The surface covered by this binder combines aromatic and aliphatic side chains on helices and strands with several loops rich in aspartate and glutamate. It belongs to a GCN5-like N-acetyltransferase from Halobacteriales, and the binder is a nanobody. All structures and binding outcomes here come from computation, not measurement.

Target sequence: MDVRFRDATQADVDRLCEVNRAAIEAVGNEQYNERQISAWKSGVDASLYPIGDAETHFLVAETDEHVIGFGWMKPEADEYFTVDVHGEITGMYVHPSAAGKGIGTRLLDKLERFAREASVDSLGLWASLNAVPFYKKCGYKTVTEQTLEYDDGTEVPVEEMKRMLD

Starting nanobody: QVQLVESGGGMVQPGGSLRLSCAASGFTFSRYPMSWVRRAPGKGPEWVSYISRTGTNTLYADSVKGRFTISRDNAKNTLYLQMNSLKPEDTALYYCARIRESFNRIDYWGQGTQVTVSS

Predicted starting complex, target first:
């Protein structure tokens, strides 16, 4: 599978939603129930991806046929972390058809390289429970459990994680 | 505590204009992208517009493109929506919404300000 990485464009947004929803559906049979998966999918909105935001690095992974993964990083983290972090990995998703092929690791490595180039010395993220082992293998450590609350009152448990960059 | 307070709604004739404001407090306003969301009578929430943290990237629902302009003043902690060429279908309760960048969620919004477009 030949995969290349590039900046996202607004033309990608519908496909990004497809990848996002497919990735969420694929993890629903182990760590989350159907109500939680439905609530999490309901947050997917093509109009809210921060594509073109000069301060956000938003990358896609694509084959000759279509986008199969994406993620983004910002060099200044939001205020919802319980510990001090400099920047954050804000989202990262790989289509299930490309899962287990190192795409997530390659996306993360590229986002972390941008962070280092921007003199960011630590990264925070909130990981879905299924992604926690992946981030641990990539050098992230759990800080605490967190909860996402959706509009219908459904609570989706996640983990706040942090990594110091060299 | 996070607070978002919308104002500037009212009654206007079709073709008219209104400018909505949203005063933000309890957080570092300049670190968060913001949106306007509206709720028409008997309908669920409908996304209207998005603005990035610095204001350099904006997006609009197709139904409002060319008529509405989102802006922000980070020095005044205020979000704006300029609404021109208003139509009866723009009648709704308009909410200022803070976007949580992780998981693309709205995590806070205010009480809303009513916009009514009728003859």
């Amino acid at each position: 599978m030949d995969v290349r990485f590039r900046d996202a464009t607004q033309a990608d947004v519908d496909r990004l939603c497809e990848v996002n929803r497919a990735a969420i559906e694929a993890v629903g049979n182990e760590q989350y129930n159907e109500r939680q998966i439905s609530a999490w999918k309901s947050g997917v909105d093509a109009s809210l991806y921060p594509i073109g935001d000069a301060e956000t690095h938003f990358l896609v992974a694509e084959t000759d046929e279509h986008v199969i993964g994406f993620g983004w990083m910002k060099p200044e983290a939001d205020e919802y972390f319980t510990v001090d972090v400099h920047g954050e990995i804000t989202g990262m998703y790989v289509h299930p058809s490309a899962a287990g092929k190192g795409i997530g690791t390659r996306l993360l490595d590229k986002l972390e390289r941008f962070a280092r180039e921007a003199s960011v010395d630590s990264l925070g993220l909130w990981a879905s429970l299924n992604a926690v082992p992946f981030y641990k293998k990539c050098g992230y450590k759990t800080v605490t459990e967190q909860t996402l609350e959706y509009d219908d009152g459904t609570e989706v448990p996640v983990e706040e994680m942090k990594r110091m960059l060299d | 505590q996070v607070q978002l307070v919308e104002s500037g709604g009212g009654m206007v004739q079709p073709g008219g204009s209104l400018r909505l404001s949203c005063a933000a407090s309890g957080f570092t306003f300049s670190r968060y992208p913001m949106s306007w969301v509206r709720r028409a009578p008997g309908k669920g929430p409908e996304w209207v517009s998005y603005i990035s943290r610095t204001g350099t990237n904006t997006l609009y629902a197709d139904s409002v493109k060319g008529r509405f302009t989102i802006s922000r003043d980070n020095a005044k902690n205020t979000l704006y929506l300029q609404m021109n060429s208003l139509k009866p279908e723009d009648t709704a309760l308009y909410y200022c919404a803070r976007i949580r960048e992780s998981f693309n969620r709205i995590d806070y919004w205010g009480q809303g300000t009513q916009v009514t477009v009728s003859s």

Numbering runs sequentially along each chain and follows no antibody scheme. Initially, the binder's CDR1 loop meets target A77 to E79, CDR2 lies along target S47 to E55, and CDR3 sets F103 against target W40, W126, L148 and V158. Each mutant is made from, and compared with, the parent sequence, meaning the best design so far.

## Mutant 1: R100I+E101N

After R100I+E101N, the binder is predicted to bind far more loosely. In the parent, R100 rests against target Y80 and W126, while E101 forms a salt bridge with target K74, though close to the like charges of target D53 and D78. Both replacements remove a charge, but the mutant cannot be placed reliably, so its contacts are unknown.

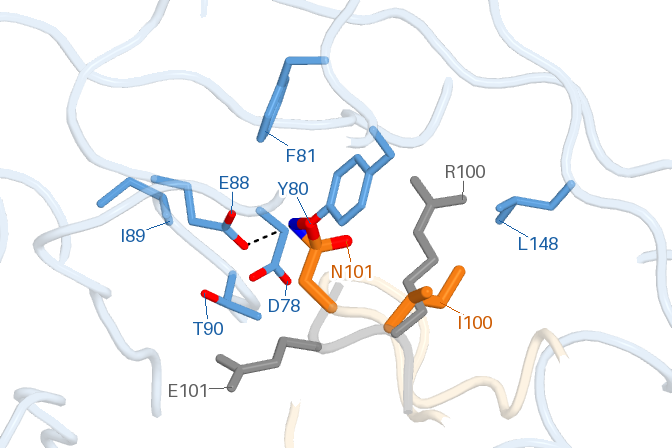
R100I+E101N near target D78, Y80, T90 and L148, with old side chains gray, new ones orange and target residues blue. Only one of the repeated predictions is pictured each time, with dashes for its possible hydrogen bonds; the discussion ignores those that don't recur across predictions.

## Mutant 2: R53H+R100I

The R53H+R100I variant is dropped, with much poorer predicted binding. Binder R53 forms a salt bridge with target E55, which the shorter, mostly neutral histidine only grazes. I100 keeps target Y80 but loses W126, and binder R105 loses its hydrogen bond to the target E149 backbone. Either replacement could be responsible.

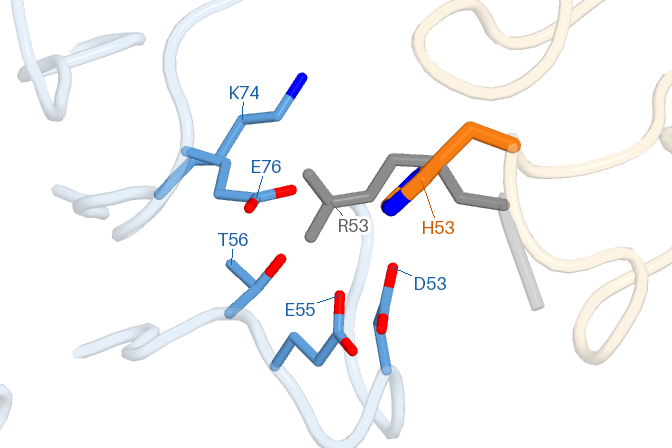
R53H beside target D53, E55 and K74.

## Mutant 3: Y50L+R105S

Y50L+R105S appears beneficial to predicted binding, and this mutant becomes the parent sequence. In CDR2, Y50 only skims target S47 and P50, whereas leucine makes a nonpolar contact with target L48. In CDR3, serine retains target L148 and Y150 without arginine's hydrogen bond. The binder shifts, bringing its P33 onto target L48 and its R31 into a salt bridge with target D78. Better packing around that target leucine may explain the gain.

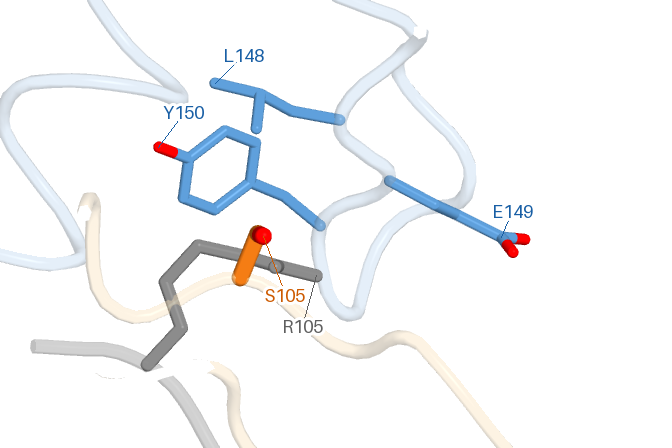
R105S beside target L148, E149 and Y150.

## Mutant 4: R100F+S105R

R100F+S105R is expected to disfavor complex formation strongly. F100 adds target L148 to arginine's partners, and R105 touches the same residues as serine. Elsewhere, binder R31 loses its salt bridge to target D78, and binder E101 loses packing against target P50 and a hydrogen bond to target W72. The replacements may disturb the seating of the loops.

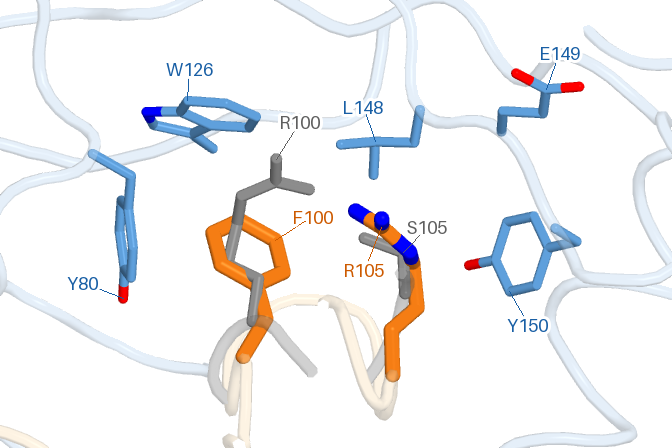
R100F+S105R among target Y80, W126, L148 and Y150.

## Mutant 5: R100N+N104G

Following R100N+N104G, the modelled complex is far more stable, and both replacements join the parent sequence. N100 keeps target Y80 and releases W126. G104 gives up asparagine's hydrogen bond to the target G43 backbone and only brushes the surface. Meanwhile, binder D107 gains a hydrogen bond to target Y80, and binder E101 no longer lies near the like charge of target D78. Smaller side chains may let CDR3 settle better, although neither replacement is tested alone.

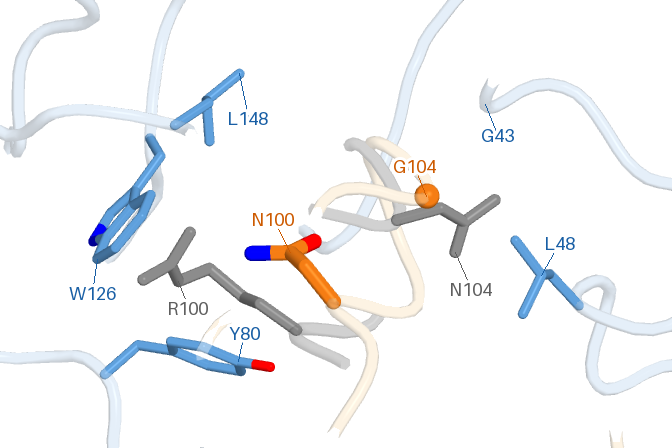
R100N+N104G with target G43, L48, Y80 and W126.

## Mutant 6: L50D+N100L

After L50D+N100L, much looser binding is predicted, and no dependable pose emerges. The parent's L50 lies against target D45 and L48, so aspartate would put a negative charge beside a carboxylate and a nonpolar side chain. Leucine would also remove the polar amide of binder N100, next to target Y80.

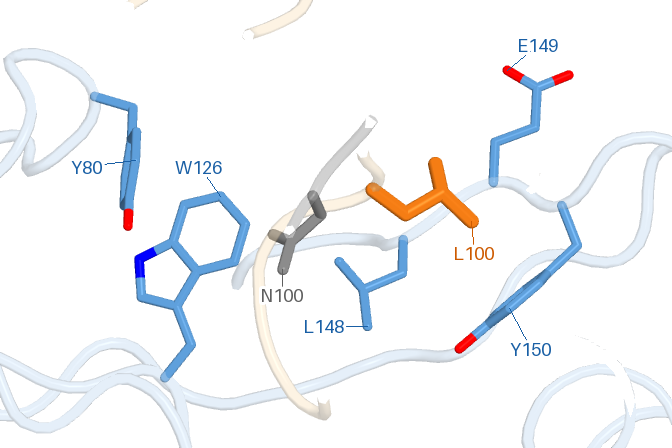
N100L near target Y80, W126 and L148.

## Mutant 7: L59F+D107N

The L59F+D107N variant is discarded, being predicted to bind far worse. Binder L59 scarcely reaches target D45 and S47, while D107 packs against and hydrogen bonds to target Y80. A neutral amide might accept that bond less well, or phenylalanine might crowd CDR2, but the mutant's placement is too uncertain to tell.

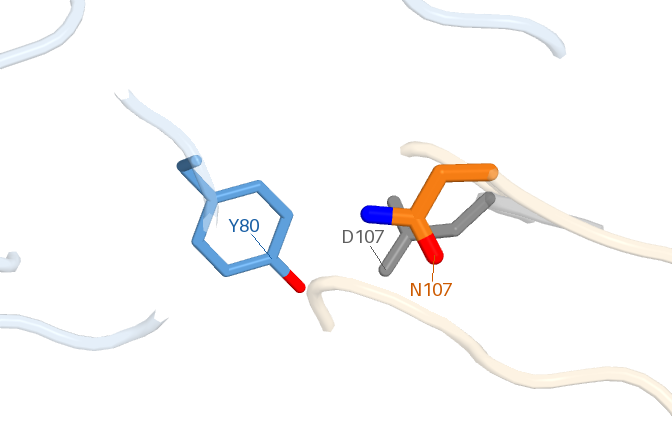
D107N beside target Y80, with the mutant laid onto the parent's pose.

## Mutant 8: L59H+G104T

L59H+G104T appears highly detrimental to modelled binding and yields no trustworthy pose. Both parent residues touch the target only lightly, so lost contacts explain little. Glycine permits tight turns, however, and a branched threonine may not fit where CDR3 passes target G43, L48 and Y150.

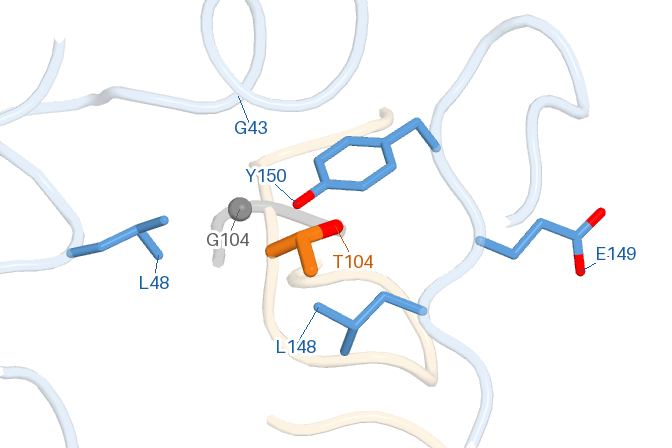
G104T near target G43, L48 and Y150.

## Mutant 9: S102K+F103S

S102K+F103S is predicted to disfavor complex formation greatly. K102 trades serine's hydrogen bond to the target T90 backbone for salt bridges with target D78 and E88. S103 touches target L148 and Y150 but loses the ring's contacts with W40, W126 and V158. The new charge pairs apparently cannot make up for the vacated hydrophobic pocket and lost hydrogen bond.

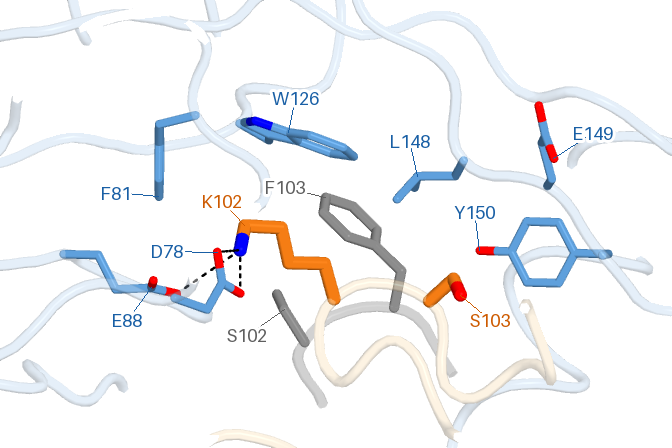
S102K+F103S among target D78, E88, W126 and L148.

## Mutant 10: F27L+S102D

Following F27L+S102D, the computed complex is far less stable and its geometry uncertain. In the parent, F27 of CDR1 just reaches target E79, and S102 hydrogen bonds to the target T90 backbone. Aspartate may be costly to bury there, while leucine might alter the shape of CDR1.

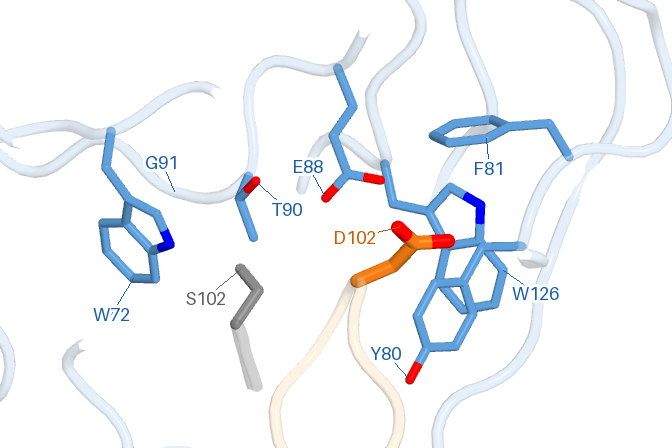
S102D near target W72, E88 and T90, with the mutant laid onto the parent's pose.

## Mutant 11: R98I+E101D

After R98I+E101D, the binder is expected to hold far more loosely, in a different pose. R98 grazes target E79 and Y80, whereas I98 has no steady partner. D101 leaves target P50, W72 and K74 and only brushes target N130 and F134. Aspartate preserves the charge but is one methylene shorter, so reach may matter, as may the shaping of CDR3 by R98.

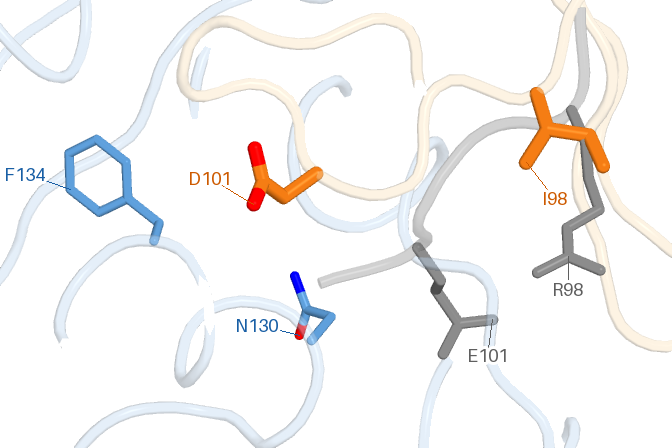
R98I+E101D with target N130 and F134, the parent laid onto the new pose.

## Mutant 12: R31E+S105R

The R31E+S105R variant is set aside, with far weaker predicted binding and no reliable placement. The parent's R31 pairs with target E76 and lies against D78, so reversing its charge probably brings repulsion. Arginine at binder position 105 also restores bulk beside target L148 and Y150.

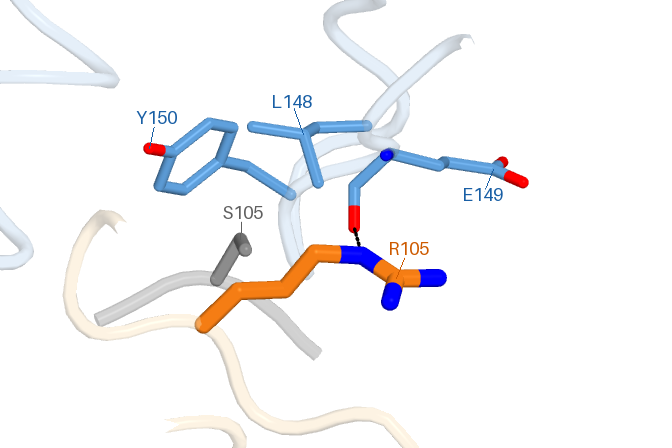
S105R beside target L148, E149 and Y150.

## Mutant 13: L50Y+E101I

L50Y+E101I appears very harmful to predicted binding, leaving the new contacts unresolved. Isoleucine can supply neither the hydrogen bond from binder E101 to target W72 nor its salt bridge with target K74. Tyrosine also replaces the leucine that fits against target D45 and L48.

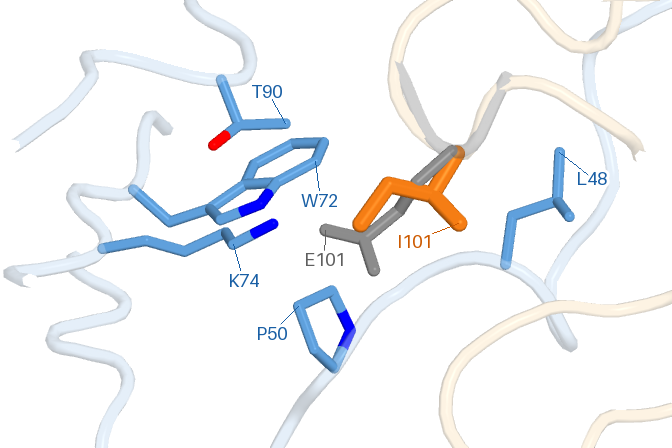
E101I among target P50, W72 and K74.

## Mutant 14: L50R+F103S

L50R+F103S is expected to disfavor complex formation. R50 exchanges leucine's packing for a salt bridge with target D45 and a hydrogen bond to the target G43 backbone. S103 keeps its backbone hydrogen bond to target Y150 but loses W40, W126 and V158. The setback is milder than with S102K+F103S, yet new polar contacts again seem unable to replace aromatic packing.

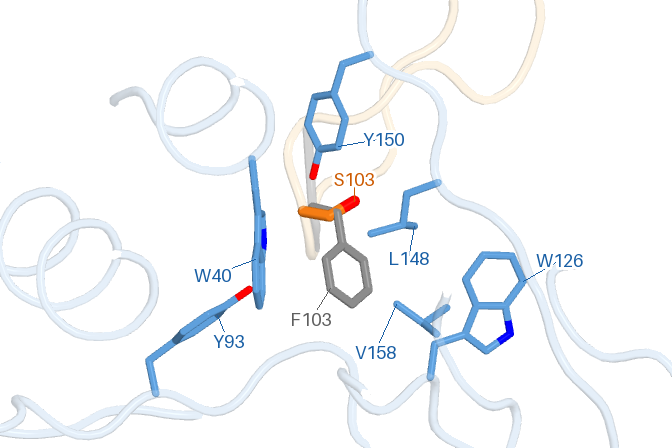
F103S among target W40, W126, L148, Y150 and V158.

## Mutant 15: T54V+I106M

Following T54V+I106M, the modelled complex is much less stable. V54 loses a marginal contact with target D53. M106, like isoleucine, pairs its backbone with that of target E149 and rests on target D151. Binder Y32 and L50 lose some packing, and binder E101 again approaches target D78, but these modest changes do not clearly explain so large a loss.

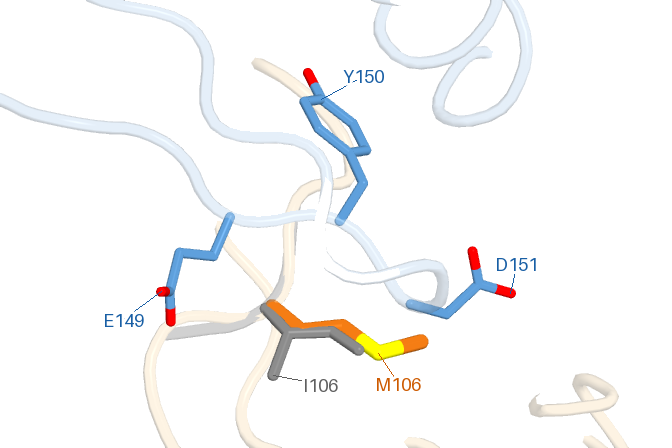
I106M beside target E149, Y150 and D151.

## Mutant 16: L50Y+G104N

After L50Y+G104N, predicted binding is far looser, and no pose is convincing. Both replacements restore starting residues. The parent's L50 and G104 both border target L48, so enlarging them together may crowd that part of the surface.

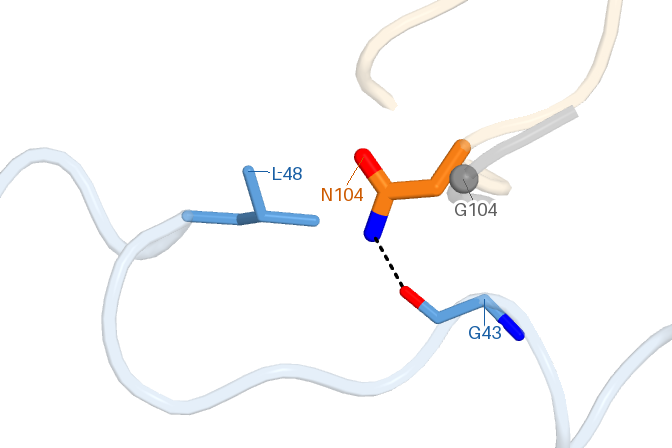
G104N beside target G43 and L48.

## Mutant 17: L50Y+N100R

The L50Y+N100R variant is rejected, as it is computed to bind far worse. Y50 hydrogen bonds to the target S47 backbone, and R100 regains target W126. However, binder P33 leaves target L48, and binder E101 again nears target D78. The local gains seem to cost the overall fit.

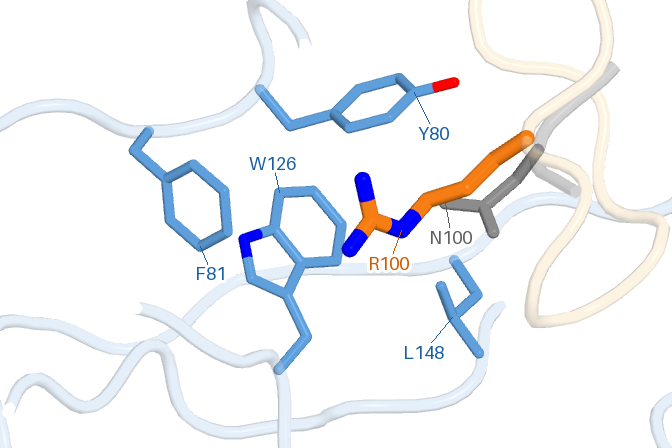
N100R near target Y80, F81, W126 and L148.

## What the target wants

The best design is mutant 5, carrying Y50L+R100N+N104G+R105S. It has a confidently modelled interface and is predicted to bind far better than the starting nanobody.

Final sequence: QVQLVESGGGMVQPGGSLRLSCAASGFTFSRYPMSWVRRAPGKGPEWVSLISRTGTNTLYADSVKGRFTISRDNAKNTLYLQMNSLKPEDTALYYCARINESFGSIDYWGQGTQVTVSS

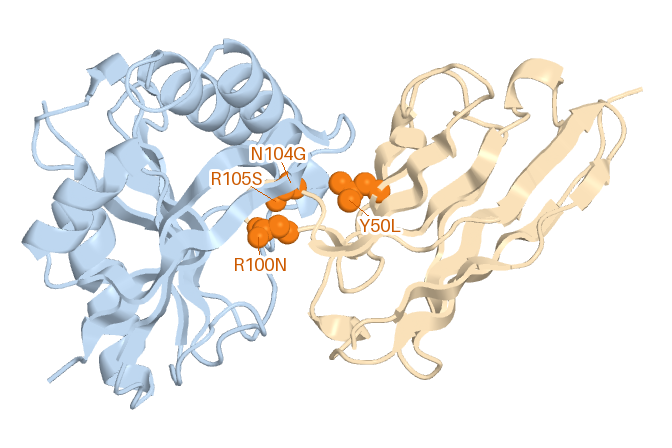
The final complex, with the target pale blue, the binder pale orange and side chains that differ from the start as orange spheres.

Because replacements come in pairs, preferences at single positions are inferences. The predictions favor a CDR3 with aromatic F103 against target W40, W126, L148 and V158, a long carboxylate at E101 reaching target W72 and K74, and a small hydroxyl at S102 beside target T90. Compact N100, G104 and S105 surround these anchors, while binder D107 hydrogen bonds to target Y80 and the I106 backbone pairs with target E149. Outside CDR3, they favor nonpolar L50 and P33 against target L48, with positive R31 and hydrogen-bonding T28 and Y32 facing the target's acidic loop from E76 to E79.

The predictions argue against bulky or nonpolar residues at binder position 100, larger ones at 104 and 105, negative charge at 31, 50 or 102, and shortening or neutralizing E101. They also favor keeping the F103 ring over gaining salt bridges elsewhere.